The target is transcription elongation factor 1 homolog: MGKRKSRAKPPPKKRMDKLDTVFSCPFCNHGSSVECRIDMKNLIGEATCRICQETFSTTITALSEPIDIYSEWIDECEKVNNLDDDAA

The starting antibody Fv, with its heavy and light chains each numbered sequentially, is: VH: QVQLVQSGAEVKKPGASVKVSCKAFGYTFTDHPIHWVRQAPGQGLEWVGWIVPEYDITRYAQKFQGRVTMTRDTSISTAYMELSRLRSDDTAVYYCARLVGIGEKRFDSWGQGTMVTVSS VL: DIQMTQSPSSVSASVGDRVTIACQASQYIFTKLNWYQQRPGKAPQLLIYAGSTLHSGVPSRFSGSGSGTDFTLTINSLQPEDFATYYCQQHQLGSWTFGGGTKLEIK

Computed backbone of the complex, before any changes:
Amino acid sequence: MGKRKSRAKPPPKKRMDKLDTVFSCPFCNHGSSVECRIDMKNLIGEATCRICQETFSTTITALSEPIDIYSEWIDECEKVNNLDDDAA
Amino acid sequence: QVQLVQSGAEVKKPGASVKVSCKAFGYTFTDHPIHWVRQAPGQGLEWVGWIVPEYDITRYAQKFQGRVTMTRDTSISTAYMELSRLRSDDTAVYYCARLVGIGEKRFDSWGQGTMVTVSS
Amino acid sequence: DIQMTQSPSSVSASVGDRVTIACQASQYIFTKLNWYQQRPGKAPQLLIYAGSTLHSGVPSRFSGSGSGTDFTLTINSLQPEDFATYYCQQHQLGSWTFGGGTKLEIK
Repeated sequence: MGKRKSRAKPPPKKRMDKLDTVFSCPFCNHGSSVECRIDMKNLIGEATCRICQETFSTTITALSEPIDIYSEWIDECEKVNNLDDDAA
Repeated sequence: QVQLVQSGAEVKKPGASVKVSCKAFGYTFTDHPIHWVRQAPGQGLEWVGWIVPEYDITRYAQKFQGRVTMTRDTSISTAYMELSRLRSDDTAVYYCARLVGIGEKRFDSWGQGTMVTVSS
Repeated sequence: DIQMTQSPSSVSASVGDRVTIACQASQYIFTKLNWYQQRPGKAPQLLIYAGSTLHSGVPSRFSGSGSGTDFTLTINSLQPEDFATYYCQQHQLGSWTFGGGTKLEIK
């Protein structure tokens, strides 16, 4: 219980872009292929596969992290696949 | 001077298959995906799918799933699109196109097109 | 799939005219929109990418604008070689969808 209240010293700013390289592309399934970029000036996040060049942009907030952008990409791909199944 | 040169026109009967080739010149073939786009007479452009030549990875539009196969031969810098169980509404010009850009993807070079006519 | 609606489907104009072609996406695509020109009997050619960036070698009389869902291609001072069909194309999510095209005809 007391441990949770001692978070005042956050860990050193980690290079979030290193975590981005572990993501697999939802279109080609190549591991460690997705790069996420955050543009805080325009509040846009972008995920891009360096292999198949598929890309996804989304609106972000100041609290958004690369994994949030990747997760939204996966969610949008699932929505499109479900709609395509229903339309067939 | 990037150039994509496609195979010649084909006439096929319904139920047959067609294989169109696209030979790349003036760049490293394995550096860029090749997309296939078709155009029925008097109609608009319709995306068919892509191939990543370096890894032999493909993705097809849902409409063509199960009927299209995209392949390549990197030794001769050539991509292929094969469409099976042809129907009369597959009559179209088939284009290959090179995808470029880092974040701003676009088709900067197109083949001259291959007319495929499907008729009884 | 993201649907792309182009308007008008055709337009007649004279050399020297200013022509505007619209493209609307069914969902937000940011600036992930390209414009292509297709002359009769020829393959498409890239005009504009990222909504507003002219491709190398494209005359400055061509311009693109818009973001999100509403995009416009403008041709200032129409030339004889500009009589062609124009297509928009999006690449936000996997489907690489084209608009239906706008045929620009000489009056």

All structures and binding changes described here are computed predictions, not laboratory observations.

Q: Round 1 makes the mutation heavy K105->P in CDR-H3. How does it compare with the start?

A: It ranks far better and becomes the incumbent, the design on which further mutations are made. The lysine hydrogen-bonds to target Q53 and lies against it, whereas proline rests on target T55. Heavy I102 now covers Q53, heavy W50 reaches target F27, and light K32 meets target F56. Proline restricts the backbone, so it may hold the loop in a shape that suits this surface.

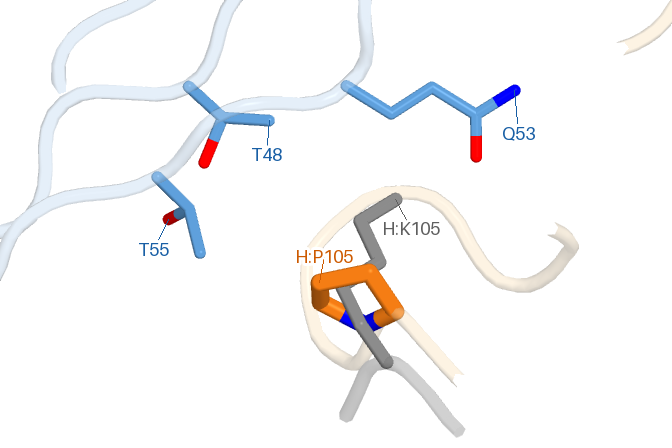
Heavy K105->P near target T48, Q53 and T55, with the old side chain gray, the new one orange and target residues blue. Here and below, any dashes link polar atoms that lie close in one sampled model; a bond that most other predictions lack is treated as absent in the text.

Q: Round 2 combines heavy L99->Q and I102->P in the same loop. What happens?

A: Predicted affinity falls sharply, and the incumbent stays. Both original side chains lie against target Q53. The variant cannot be placed reliably on the target, so its contacts are unknown. Lost nonpolar cover or a distorted loop could be responsible.

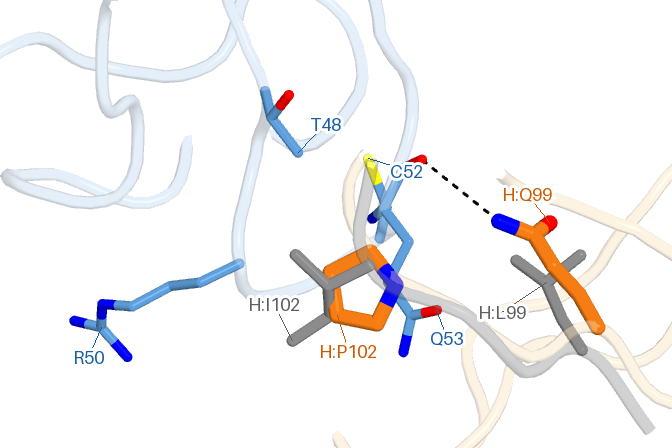
Heavy L99->Q and I102->P near target T48, R50, C52 and Q53.

Q: What do heavy Y55->F and R59->E, both in CDR-H2, do in round 3?

A: They are predicted to destabilize the complex and are dropped. Phenylalanine keeps the tyrosine's contacts with target H30 and I51, and glutamate still touches target F27, but heavy P33 loses target Q53. The charge reversal may be unwelcome near target E54, which pairs with the arginine in the starting design, though neither mutation is tested alone.

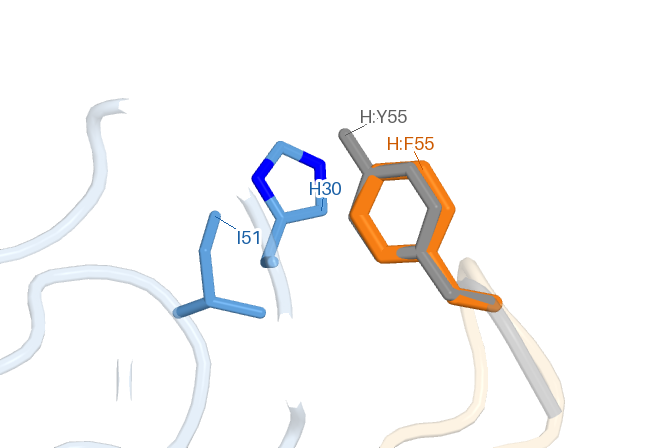
Heavy Y55->F beside target H30 and I51.

Q: Round 4 tries heavy T58->I, also in CDR-H2. How does it fare?

A: It ranks about the same and is not kept. Neither side chain makes a lasting contact with the target, which probably explains the indifference.

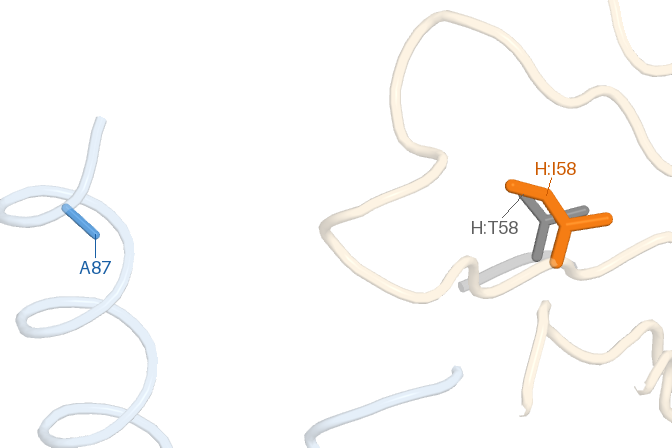
Heavy T58->I with target A87.

Q: Round 5 pairs heavy R59->G with light Q92->G in CDR-L3. What follows?

A: The pair ranks far worse and is discarded. In the incumbent, the arginine leans on target F27 and the glutamine hydrogen-bonds to the backbone of target S57. No dependable arrangement emerges for the variant. Glycine removes both side chains and loosens the backbone, either of which could be costly.

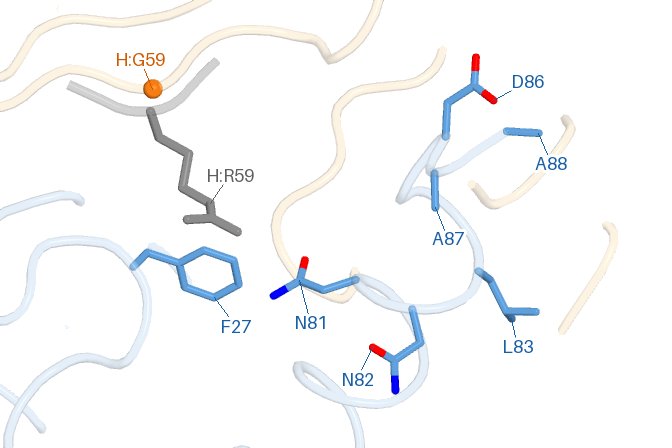
Heavy R59->G with target F27 and nearby C-terminal residues, including N81 and L83.

Q: What comes of heavy R59->I with light H91->A in round 6?

A: Predicted affinity falls, so the incumbent holds. Isoleucine preserves the contact with target F27, and alanine, like histidine, only grazes target T55. However, light K32 no longer nestles against target F56 and S57. That loosening may account for the decline, but it cannot be assigned to either mutation.

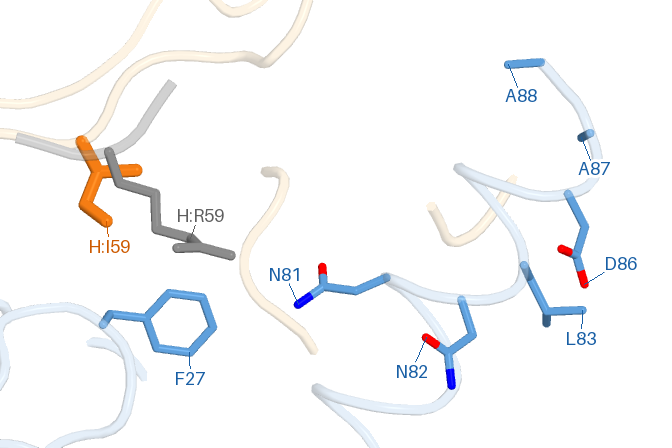
Heavy R59->I with target F27 and nearby C-terminal residues, including N81 and L83.

Q: Round 7 introduces light K32->N in CDR-L1 and light Q92->N. Where does it rank?

A: It is about level with the incumbent, which stays. Light N32 retains the hydrogen bond to target S57 but gives up the lysine's other contacts, including a salt bridge to target E46. Light N92 still bonds to the S57 backbone. New hydrogen bonds to target T55, from light H91 and the backbone of light L93, may offset the losses.

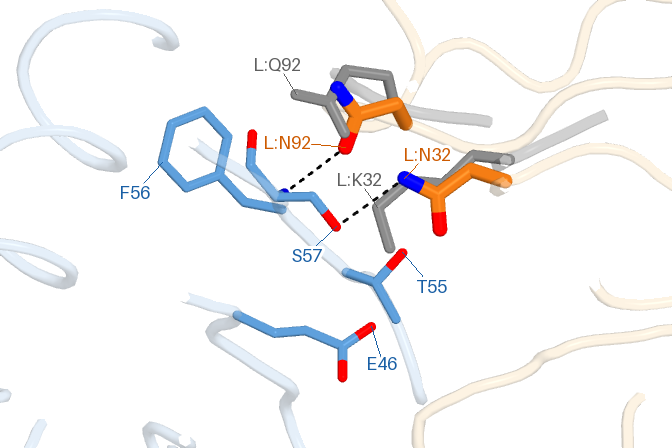
Light K32->N and Q92->N near target E46, T55, F56 and S57.

Q: What is the effect of heavy L99->Y in round 8?

A: It is predicted to destabilize the complex and is set aside. Tyrosine keeps leucine's contact with target Q53 and bonds to its backbone, while the backbones of heavy D31 and G101 also bond to Q53. Light K32 gains a bond to the target T55 backbone but loses its packing against T55 and F56, and heavy W50 leaves target F27. The larger ring may shift the interface at a cost that extra hydrogen bonds do not repay.

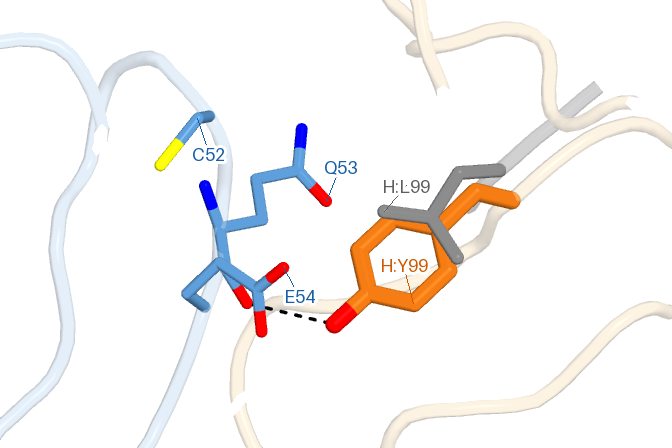
Heavy L99->Y near target C52, Q53 and E54.

Q: Round 9 joins heavy H32->Q in CDR-H1 to light H91->Y. What is the result?

A: Predicted affinity rises, and both mutations enter the incumbent. Each histidine only brushes the target. Glutamine now hydrogen-bonds to target Q53, a natural pairing of amides, and tyrosine settles against target T55. This round alone cannot say which matters more.

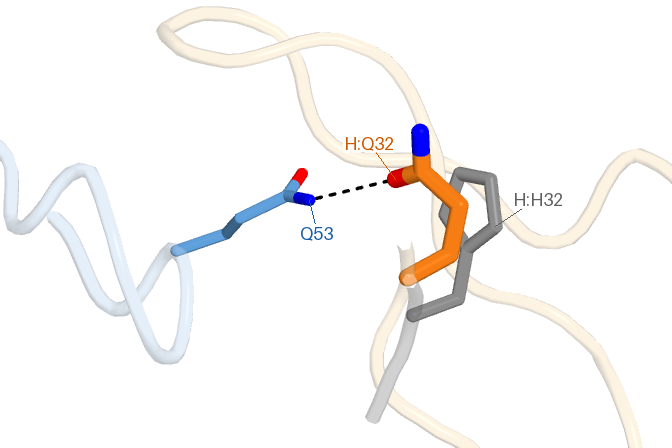
Heavy H32->Q beside target Q53.

Q: How do light Q92->Y and G94->S, both in CDR-L3, fare in round 10?

A: They rank far worse and are dropped. Tyrosine keeps the contact with target F56 and the bond to the S57 backbone, and also presses on S57. Serine meets target F27 and E54, which glycine hardly reaches, and bonds to E54. Light K32 loses its hydrogen bond to target T55, but the contacts do not explain so large a fall.

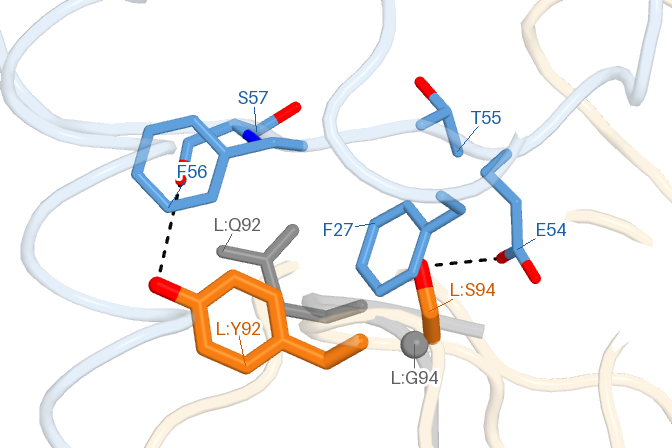
Light Q92->Y and G94->S near target F27 and E54 through S57.

Q: Round 11 restores histidine with light Y91->H. What changes?

A: Predicted affinity is essentially unchanged, and the incumbent keeps tyrosine. The contact with target T55 fades to a light touch, and heavy W50 stops packing against target E54. Since this variant retains heavy Q32, that glutamine probably supplies most of the gain in round 9.

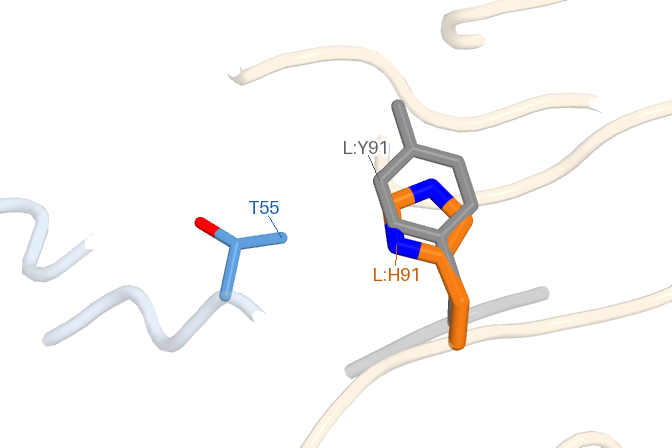
Light Y91->H beside target T55.

Q: And what about light Y91->L in round 12?

A: It too ranks about the same and is not adopted. Leucine scarcely reaches target T55, while heavy I102 picks up target T48. Close packing from light position 91 appears dispensable.

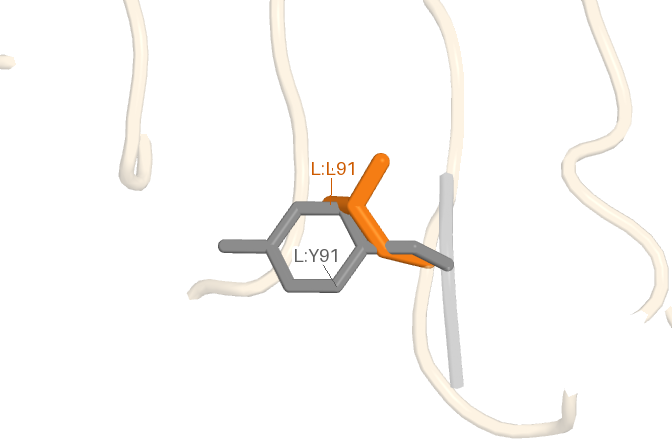
Light Y91->L, with the old binder laid onto the new pose and no target residue near enough to draw.

Q: Round 13 makes light S95->P in CDR-L3. How does the complex respond?

A: The mutation is predicted to stabilize it and is carried forward. Serine has no persistent target contact, and proline only skims target V80. Elsewhere, heavy R59 trades a salt bridge with target E54 for hydrogen bonds to the backbones of target P26 and F27. Heavy W50 also lets go of E54, and light D1 approaches the like-charged target D84. With such mixed changes, the benefit may come indirectly from a stiffer loop.

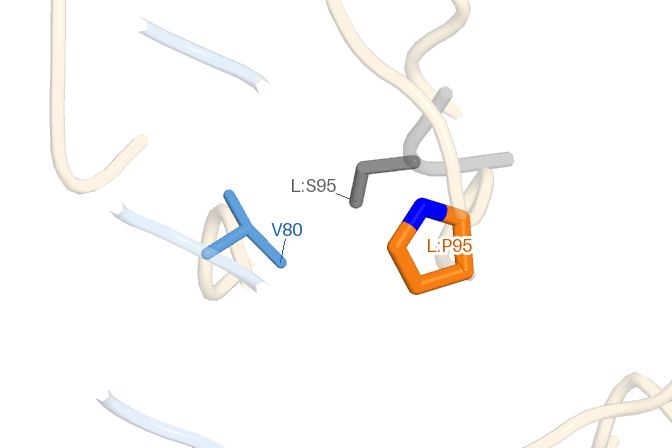
Light S95->P near target V80.

Q: What does heavy P33->Y in CDR-H1 do in round 14?

A: Predicted affinity falls steeply, so proline stays. Proline sits against target C52, whereas tyrosine spreads over target I51, C52 and Q53 and bonds to the backbones of R50 and I51. Meanwhile heavy Q32 loses its bond to Q53, heavy W50 loses target F27, and heavy V52 loses I51. The bulky ring seems to gain its contacts by displacing its neighbors.

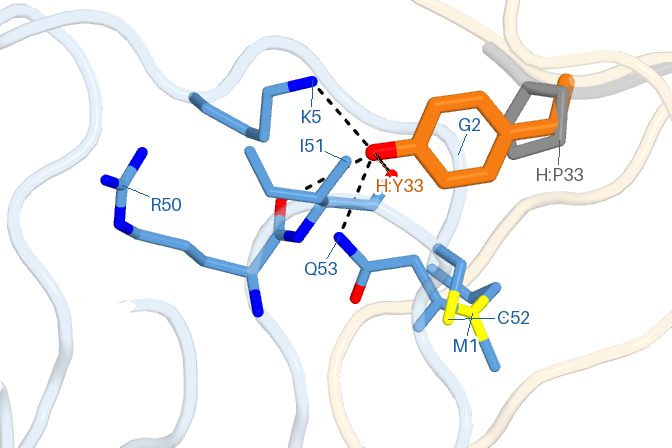
Heavy P33->Y near target R50 through Q53, with the old binder laid onto the new pose.

Q: Round 15 combines heavy L99->H with light Q27->R in CDR-L1. How does it compare?

A: It ranks worse, and neither mutation is kept. Histidine lies against target Q53, as leucine does. The glutamine just brushes target E76, while arginine rests on target V80 and brings its positive charge near target K79. Heavy W50 and light D1 gain hydrogen bonds, but heavy Q32 loses its bond to Q53, light K32 its bond to target T55, and heavy P33 its contact with target C52. These losses or charge repulsion could explain the decline.

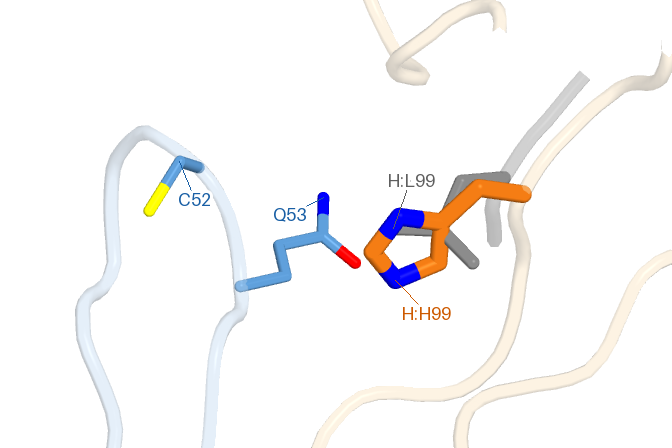
Heavy L99->H near target C52 and Q53.

The best design overall comes from round 13. It carries heavy H32->Q and K105->P with light H91->Y and S95->P, and ranks far better than the start: VH: QVQLVQSGAEVKKPGASVKVSCKAFGYTFTDQPIHWVRQAPGQGLEWVGWIVPEYDITRYAQKFQGRVTMTRDTSISTAYMELSRLRSDDTAVYYCARLVGIGEPRFDSWGQGTMVTVSS VL: DIQMTQSPSSVSASVGDRVTIACQASQYIFTKLNWYQQRPGKAPQLLIYAGSTLHSGVPSRFSGSGSGTDFTLTINSLQPEDFATYYCQQYQLGPWTFGGGTKLEIK

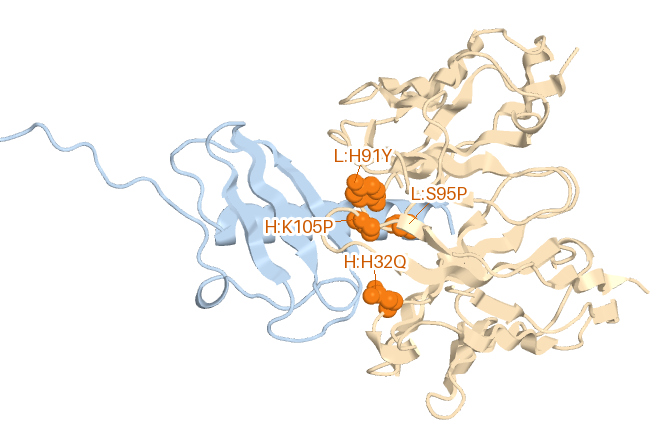
The whole final complex, with the target pale blue, the binder pale orange and side chains that differ from the start as orange spheres.

The predictions favor a binder that covers the target strand from Q53 to T59 and the neighboring loops. Around target Q53, they favor a hydrogen-bonding amide at heavy Q32 and aliphatic side chains at heavy L99 and I102. Heavy W50, V52, Y55 and I57 provide aromatic and nonpolar cover for the target loops bearing F27, C28, H30, I51 and C52, while heavy R59 bonds to the backbone there. Along the strand, light F30, L93 and W96 supply packing, and light K32 and Q92 supply hydrogen bonds, a role that a pair of asparagines fills about equally well.

Proline is favored at heavy 33, heavy 105 and light 95, whereas heavy 58 and light 91 tolerate the single substitutions tried. The predictions argue against tyrosine at heavy 33 or 99. They also disfavor replacing heavy R59 or putting glycine or tyrosine at light 92, although that evidence comes only from paired mutations. Added contacts do not by themselves raise predicted affinity, particularly when existing ones around target F27, Q53 and T55 are lost.